Antibody variants against a bacterial DUF559 domain-containing protein

The antibody Fv described here covers a surface of a bacterial DUF559 domain-containing protein formed by two helical stretches, a loop and the strand that follows it. The patch is rich in arginine, with an aspartate and several hydrophobic side chains among the positive charges.

Target sequence: MRDLHSRRLVPRARELRGAMTPAERRLWFDLLRSHPVRFRRQVPLLGFILDFYAPSARVCVEVDGASHDSPDAVAYDAERSRGLAGAGIRVLRVRNVEVMRNLPGVAALIESSLRE

Starting antibody: VH: EVQLVQSGAEVKKPGSSVKVSCKASGGTFSNRYLSWVRQAPGQGLEWMGGIDISDGETNYAQKFQGRVTITADESTSTAYMELSSLRSEDTAVYYCARLGLPSPGQKLSWGQGTLVTVSS VL: NFMLTQPHSVSESPGKTVTISCTRSSGEIELYYVYWYQQRPGSAPTTVIYRNKNRQSGVPDRFSGSIDSSSNSASLTISGLKTEDEADYYCQSIDYDLEAPVFGGGTKLTVL

Backbone model:
Amino acid sequence: MRDLHSRRLVPRARELRGAMTPAERRLWFDLLRSHPVRFRRQVPLLGFILDFYAPSARVCVEVDGASHDSPDAVAYDAERSRGLAGAGIRVLRVRNVEVMRNLPGVAALIESSLRE
Amino acid sequence: EVQLVQSGAEVKKPGSSVKVSCKASGGTFSNRYLSWVRQAPGQGLEWMGGIDISDGETNYAQKFQGRVTITADESTSTAYMELSSLRSEDTAVYYCARLGLPSPGQKLSWGQGTLVTVSS
Amino acid sequence: NFMLTQPHSVSESPGKTVTISCTRSSGEIELYYVYWYQQRPGSAPTTVIYRNKNRQSGVPDRFSGSIDSSSNSASLTISGLKTEDEADYYCQSIDYDLEAPVFGGGTKLTVL
Repeated sequence: MRDLHSRRLVPRARELRGAMTPAERRLWFDLLRSHPVRFRRQVPLLGFILDFYAPSARVCVEVDGASHDSPDAVAYDAERSRGLAGAGIRVLRVRNVEVMRNLPGVAALIESSLRE
Repeated sequence: EVQLVQSGAEVKKPGSSVKVSCKASGGTFSNRYLSWVRQAPGQGLEWMGGIDISDGETNYAQKFQGRVTITADESTSTAYMELSSLRSEDTAVYYCARLGLPSPGQKLSWGQGTLVTVSS
Repeated sequence: NFMLTQPHSVSESPGKTVTISCTRSSGEIELYYVYWYQQRPGSAPTTVIYRNKNRQSGVPDRFSGSIDSSSNSASLTISGLKTEDEADYYCQSIDYDLEAPVFGGGTKLTVL
């Protein structure tokens, strides 16, 4: 049973899918939705909402924007990464600009993470 | 190489339904999202809807909402498109298609098409 | 929400070069992938170009795709035209709001 089906989605998770950034939409519709490894978007797991998550590979892909530059945002991201790593989930963070201008490079990083 | 093989041509009366199948041959559905596209005689390509094979989640073009039902059986690698309340304007060739980014060892592919003729 | 506009028809002589345009009505074309399909008469479409400029396996290198930001358009260019290239050609992109593919109207290529 996938995480979404075993855990009742709060309405907020559905709302966040509708509020995806342009970079997140590009990554989902032009790369991840048709990927042979199943990715899901805006996945509630371990008290967090994951941008994109592949349960079979235990890989999470996150698109980071400029708002993640503050000391508070950096600390929050570090705490989140430790929590996910403790659950055996690898987090691949990609910059917004790389998704928008270098999607082939982002795709290569994702493939590399899926093979680990 | 995975091929999409569709069910045969059908002749239908107005008001009835048609169910077209699309089977992945030579492997499994490797591209999780499968689309259905139709083409009326002499016309362009018209997207009808699609399905994420992995969880059955569908989305439909507004024009077909309420008349089209797309399903999939992952265990048999077969997807289905059912169109109800048929009218003469639904006469077309119906395609299943994997639209999107090819994966390593995979190609974007279209089924061979299924002619559905709606006539009294 | 956007449309992709193609010329209804183009024609050119064998051995020459033809360019088929695909103009996006809104949003910057360079931020979205464009796909190209060929449909010979009586046949299902086949993929020619994916992700703007990449040729599908088996497609001759005389087929190329490009993006022009200034005209907000994509182009399919076929050099060294052969009679077998006579077909309908469709561009396609994804509408992220509708979560759906959007096709251009198609261009009939005649090789005279």

Every structure and binding effect described here is computed, not measured. Numbering is sequential along each chain, and antibody residues are marked VH or VL. Each variant is made from the best design so far, called the parent, and compared with it.

What does VL Y96H do in CDR-L3? It is expected to reduce affinity and is not kept. The tyrosine lies against target R25, R26, F29 and D30, with a hydrogen bond to D30 and a backbone hydrogen bond to R25. The variant cannot be placed reliably on the target, so which of these contacts survive is unknown.

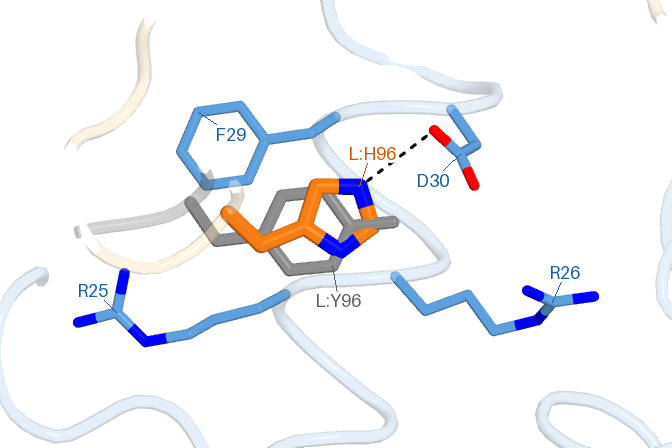
VL Y96H with target R25, R26, F29 and D30, showing the old side chain in gray, the new one in orange and target residues in blue. Dashes in these pictures mark polar contacts in a single prediction; the discussion ignores those that don't recur across predictions.

How does VH R32S fare in CDR-H1? Predicted affinity is lower, and the parent stays. The arginine hydrogen-bonds to the backbone of target R33 and F39 and rests against target R38. Serine is probably too short to do the same, though the modelled complex is too uncertain to show this.

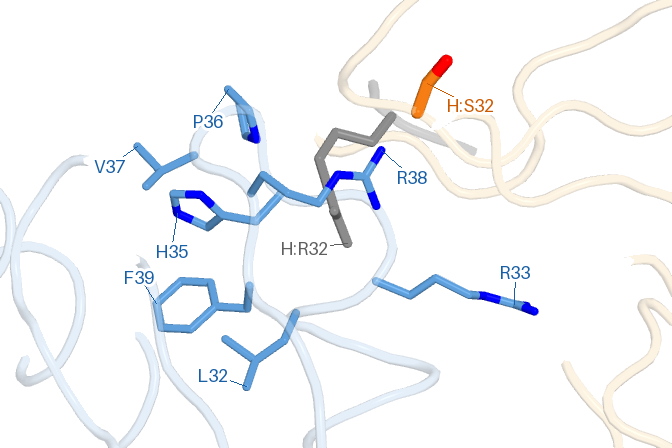
VH R32S with the target stretch that includes R33, R38 and F39.

What about VL L31D in CDR-L1? It comes out ahead in the prediction and becomes the parent. Aspartate keeps leucine's contact with target M100 but loses a backbone hydrogen bond to target R26. Elsewhere, VH R32 and VH P102 gain contact with target P36, while VH L101 loses contact with target L31. These shifts do not clearly explain the gain, but a negative charge plausibly suits the nearby target R26 and R101.

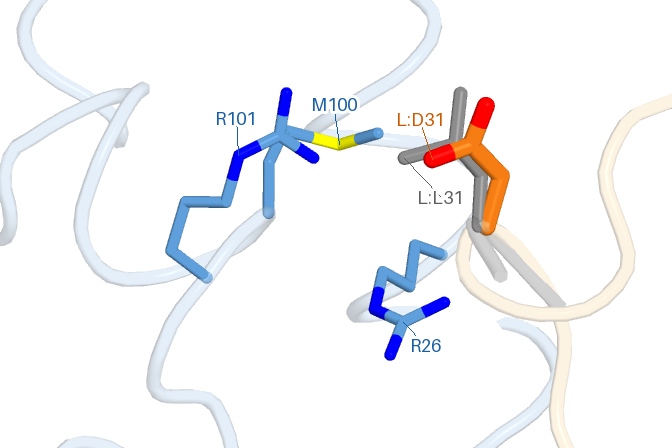
VL L31D beside target R26, M100 and R101.

Does VH Q106M in CDR-H3 change the prediction? Predicted affinity is about the same, so glutamine stays. It only grazes target P36, and methionine makes no lasting contact. VH R32 loses its contact with target P36 at no evident cost.

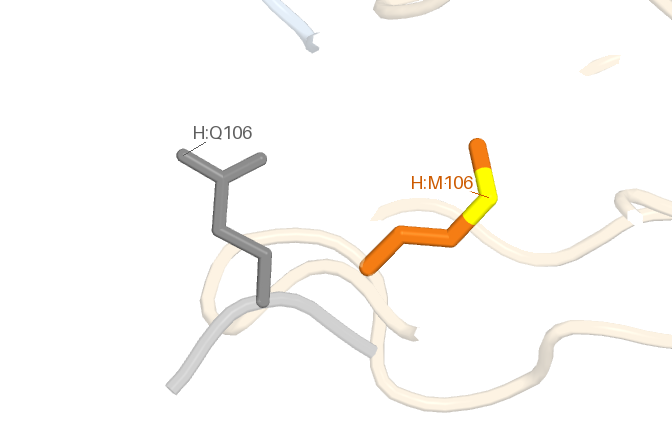
VH Q106M, with the old binder superimposed on the new pose.

What follows from VL E99D in CDR-L3? The variant is predicted to bind much more weakly and is dropped. Glutamate lies against target F29 and forms a salt bridge with target R41. Aspartate has the same charge but is one methylene shorter, which suggests that reach matters. There is no dependable model of this complex to confirm it.

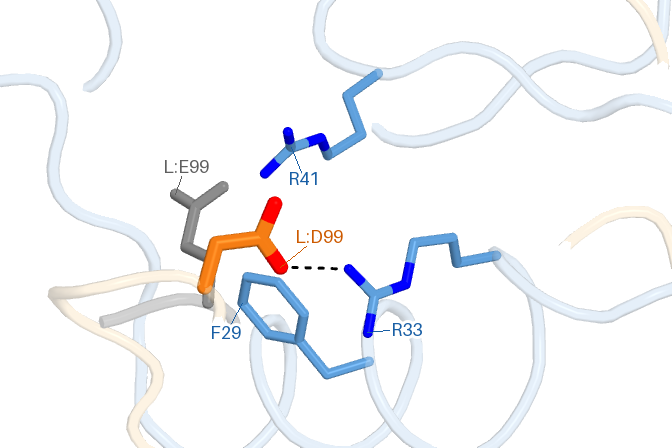
VL E99D with target F29, R33 and R41.

How does VH L99H in CDR-H3 compare? Its predicted effect is neutral, and the parent stands. Leucine scarcely reaches target S34, whereas histidine makes a backbone hydrogen bond with it. The new bond may only repay the cost of taking polar groups out of water.

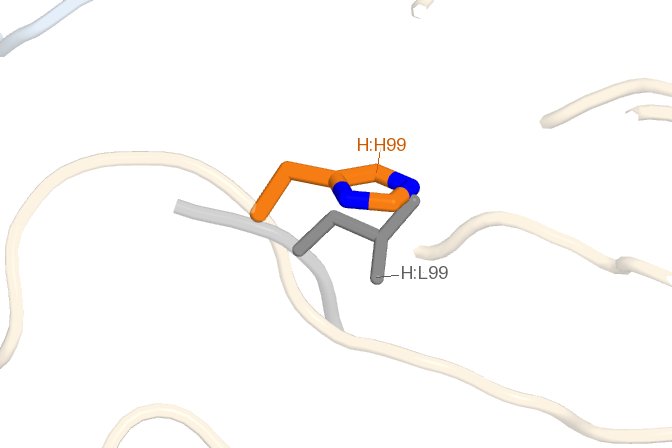
A close view of VH L99H.

What happens with VH L101W, also in CDR-H3? It is expected to enhance affinity and is carried forward. In the parent, leucine has no stable contact with the target. Tryptophan reaches target D30, L31, L103, P104 and A107, so its broad ring probably helps by covering a largely hydrophobic patch spanning both helical stretches. VH R32 also gains hydrogen bonds to the backbone of target S34 and V37, and VH Y33 meets target S34, while VH P102 leaves target P36.

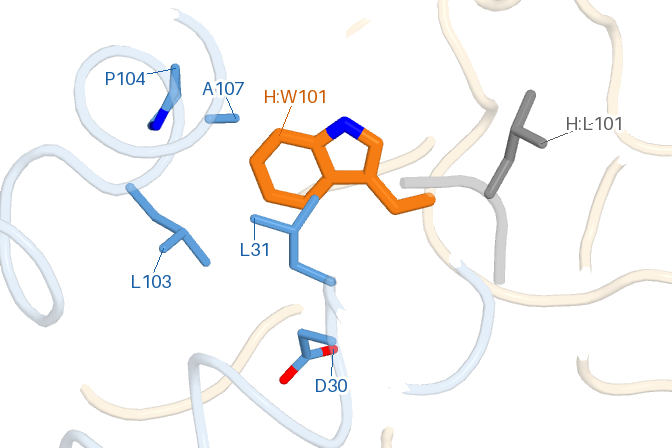
VH L101W with target D30, L31, L103, P104 and A107.

And VH S103T, further along that loop? It comes out level in the prediction and is not adopted. Serine and threonine both sit against target P36, and the extra methyl group finds no new partner.

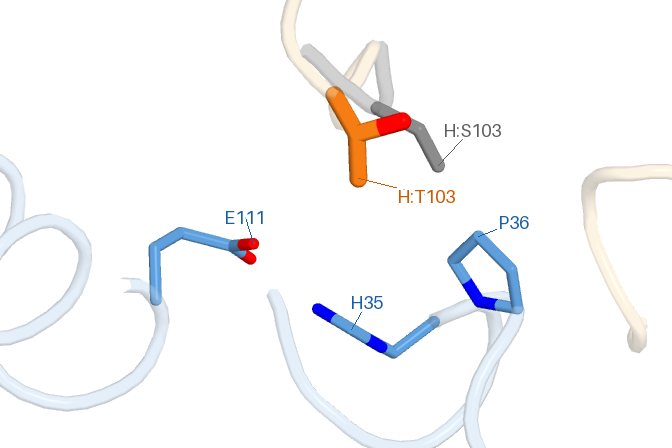
VH S103T near target H35, P36 and E111.

What does VL Y96H do in the present parent? The predicted effect is strongly negative, so tyrosine stays. Histidine still contacts target R25, R26 and F29 and adds a backbone hydrogen bond to R25, but it neither touches nor hydrogen-bonds to target D30. VL Y35 also loses its hydrogen bond to D30, and VH R32 its contacts with target S34. The smaller ring seems unable to replace tyrosine's long reach and hydroxyl.

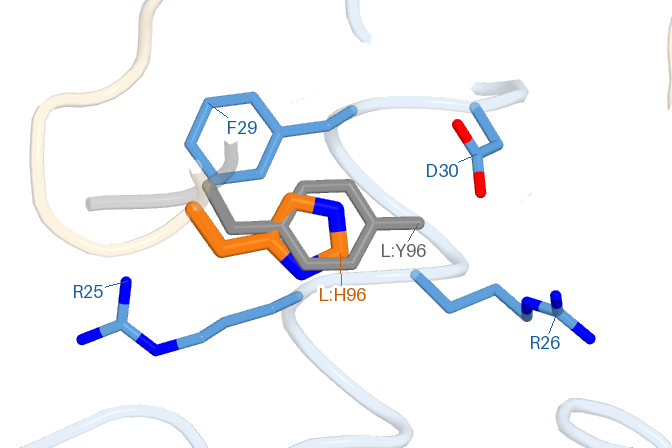
VL Y96H among target R25, R26, F29 and D30.

How does CDR-H1 respond to VH R32N? This variant comes out behind in the prediction and is set aside. In this parent, arginine hydrogen-bonds along the target backbone from L32 through H35 and at V37 and F39, and lies against target S34 and R38. Asparagine merely brushes S34, and VH Y33 loses contact with that residue. As with serine, a short polar side chain appears unable to reach the loop's carbonyls.

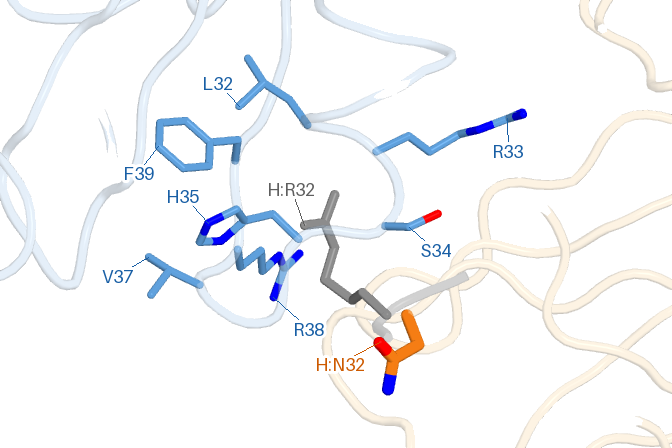
VH R32N with target L32, R33, S34, H35, V37, R38 and F39.

What is the effect of VL P101E in CDR-L3? Predicted affinity is higher, making this the new parent. Proline has no consistent target contact, while glutamate forms a salt bridge with target R33. That charge pair probably accounts for the gain, which comes even though VH R32 loses its hydrogen bonds to the backbone of target L32, R33 and H35.

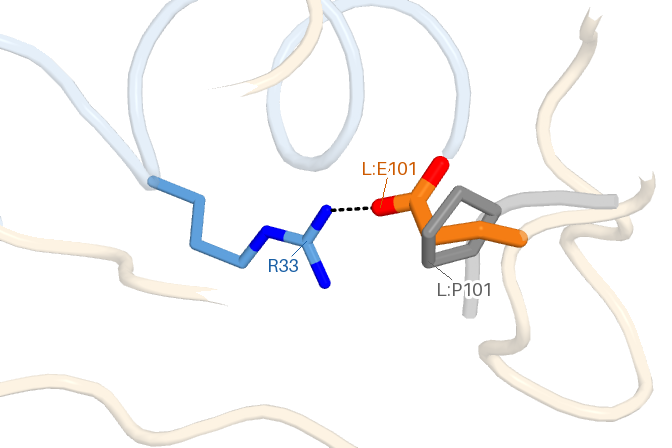
VL P101E beside target R33.

Where does VL Y96S leave the design? It falls far behind in the prediction and is discarded. Serine keeps contact with target R25, R26 and F29 but loses both the packing and the hydrogen bond at target D30, again a likely cause. VH W101 trades target L103 and P104 for H35, and VH Y33 leaves target S34. New hydrogen bonds from VH Y33 to target R33 and from VH S54 to target R38 evidently do not compensate.

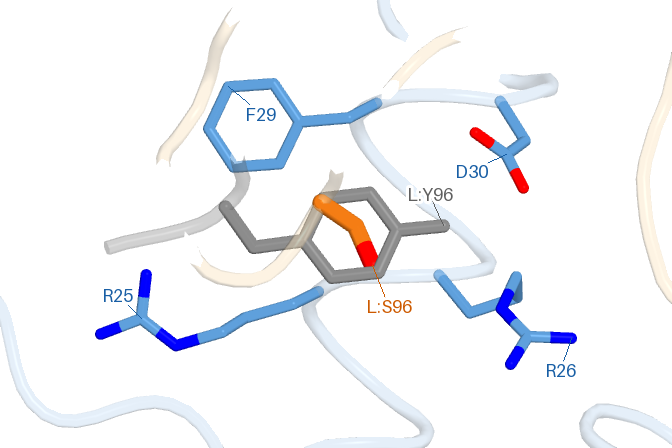
VL Y96S with target R25, R26, F29 and D30.

What about VL Y96A at the same position? It is predicted to bind more weakly, and the parent is retained. Alanine touches target R25, R26 and F29 and adds a backbone hydrogen bond to R25, but it too misses target D30. VH Y33, S54 and W101 lose contact with target S34, R38 and L103, respectively. VH Y33 and N59 gain hydrogen bonds to target R33, and VH W101 meets target H35. The contacts do not clearly explain why alanine costs less than serine.

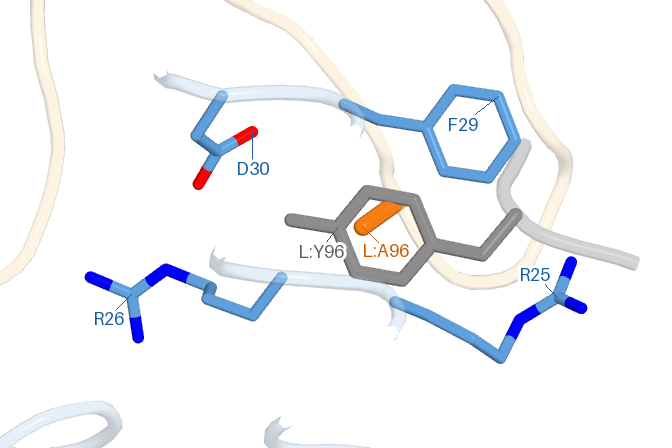
VL Y96A with target R25, R26, F29 and D30.

How does VL R51S in CDR-L2 turn out? Predicted affinity is essentially unchanged, and arginine stays. It only skims target P104, and serine has no steady partner. VH W101 and VH P104 gain contact with target D30 and E111, respectively, while target R26 exchanges a hydrogen bond with VL Y33 for a backbone one with VL Y32.

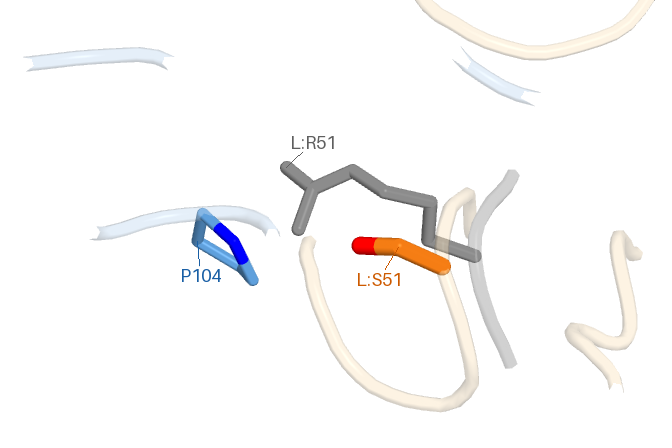
VL R51S near target P104.

What does VH S30T do in CDR-H1? The predicted effect is neutral, so it is not kept. Either residue makes only glancing contact with target S34, H35 and P36. VH R32 regains hydrogen bonds to the backbone of target R33 and H35 without apparent benefit.

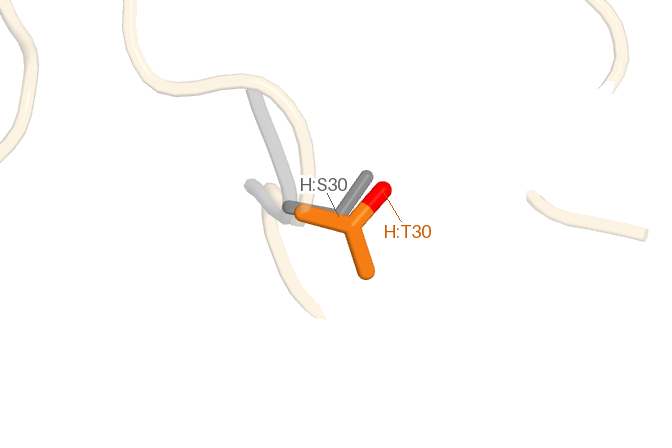
A close view of VH S30T.

Which design is best overall? The one combining VL L31D, VH L101W and VL P101E is predicted to bind far more tightly than the starting antibody. Its interface is modelled with moderate confidence.

Final antibody: VH: EVQLVQSGAEVKKPGSSVKVSCKASGGTFSNRYLSWVRQAPGQGLEWMGGIDISDGETNYAQKFQGRVTITADESTSTAYMELSSLRSEDTAVYYCARLGWPSPGQKLSWGQGTLVTVSS VL: NFMLTQPHSVSESPGKTVTISCTRSSGEIEDYYVYWYQQRPGSAPTTVIYRNKNRQSGVPDRFSGSIDSSSNSASLTISGLKTEDEADYYCQSIDYDLEAEVFGGGTKLTVL

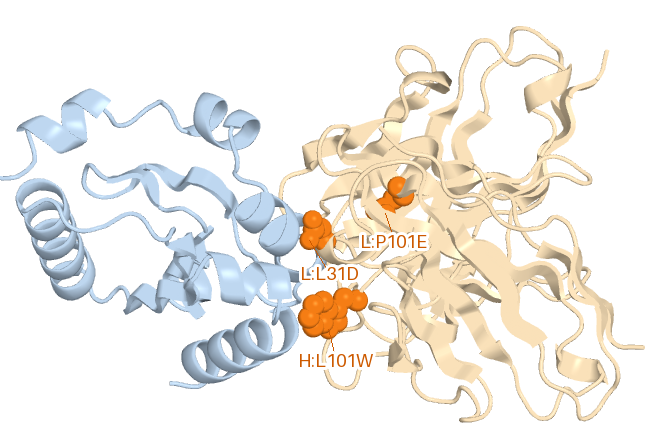
The whole final complex, with the target in pale blue, the antibody in pale orange and side chains that differ from the start as orange spheres.

What does this target want from a binder? The predictions favor acidic side chains facing its arginines. In the final model, VL D31, D97, E99 and E101 pair with target R101, R25, R41 and R33, respectively, and VH E57 and E74 with target R41 and R38, though VL D97 and the two VH glutamates are untested by mutation. They also favor a large aromatic at VH 101, over target L31, L103, P104 and A107, and tyrosine at VL 96, which joins VL Y35 in hydrogen-bonding to target D30. Arginine is preferred at VH 32, although its contacts vary between models and are not among the main ones in the final complex.

The predictions argue against shortening VL Y96, VL E99 or VH R32, even when the replacement keeps a ring, the charge or a polar group. The mutations tried at VH 30, 99, 103 and 106 and at VL 51, all positions with little target contact, leave predicted affinity about where it is.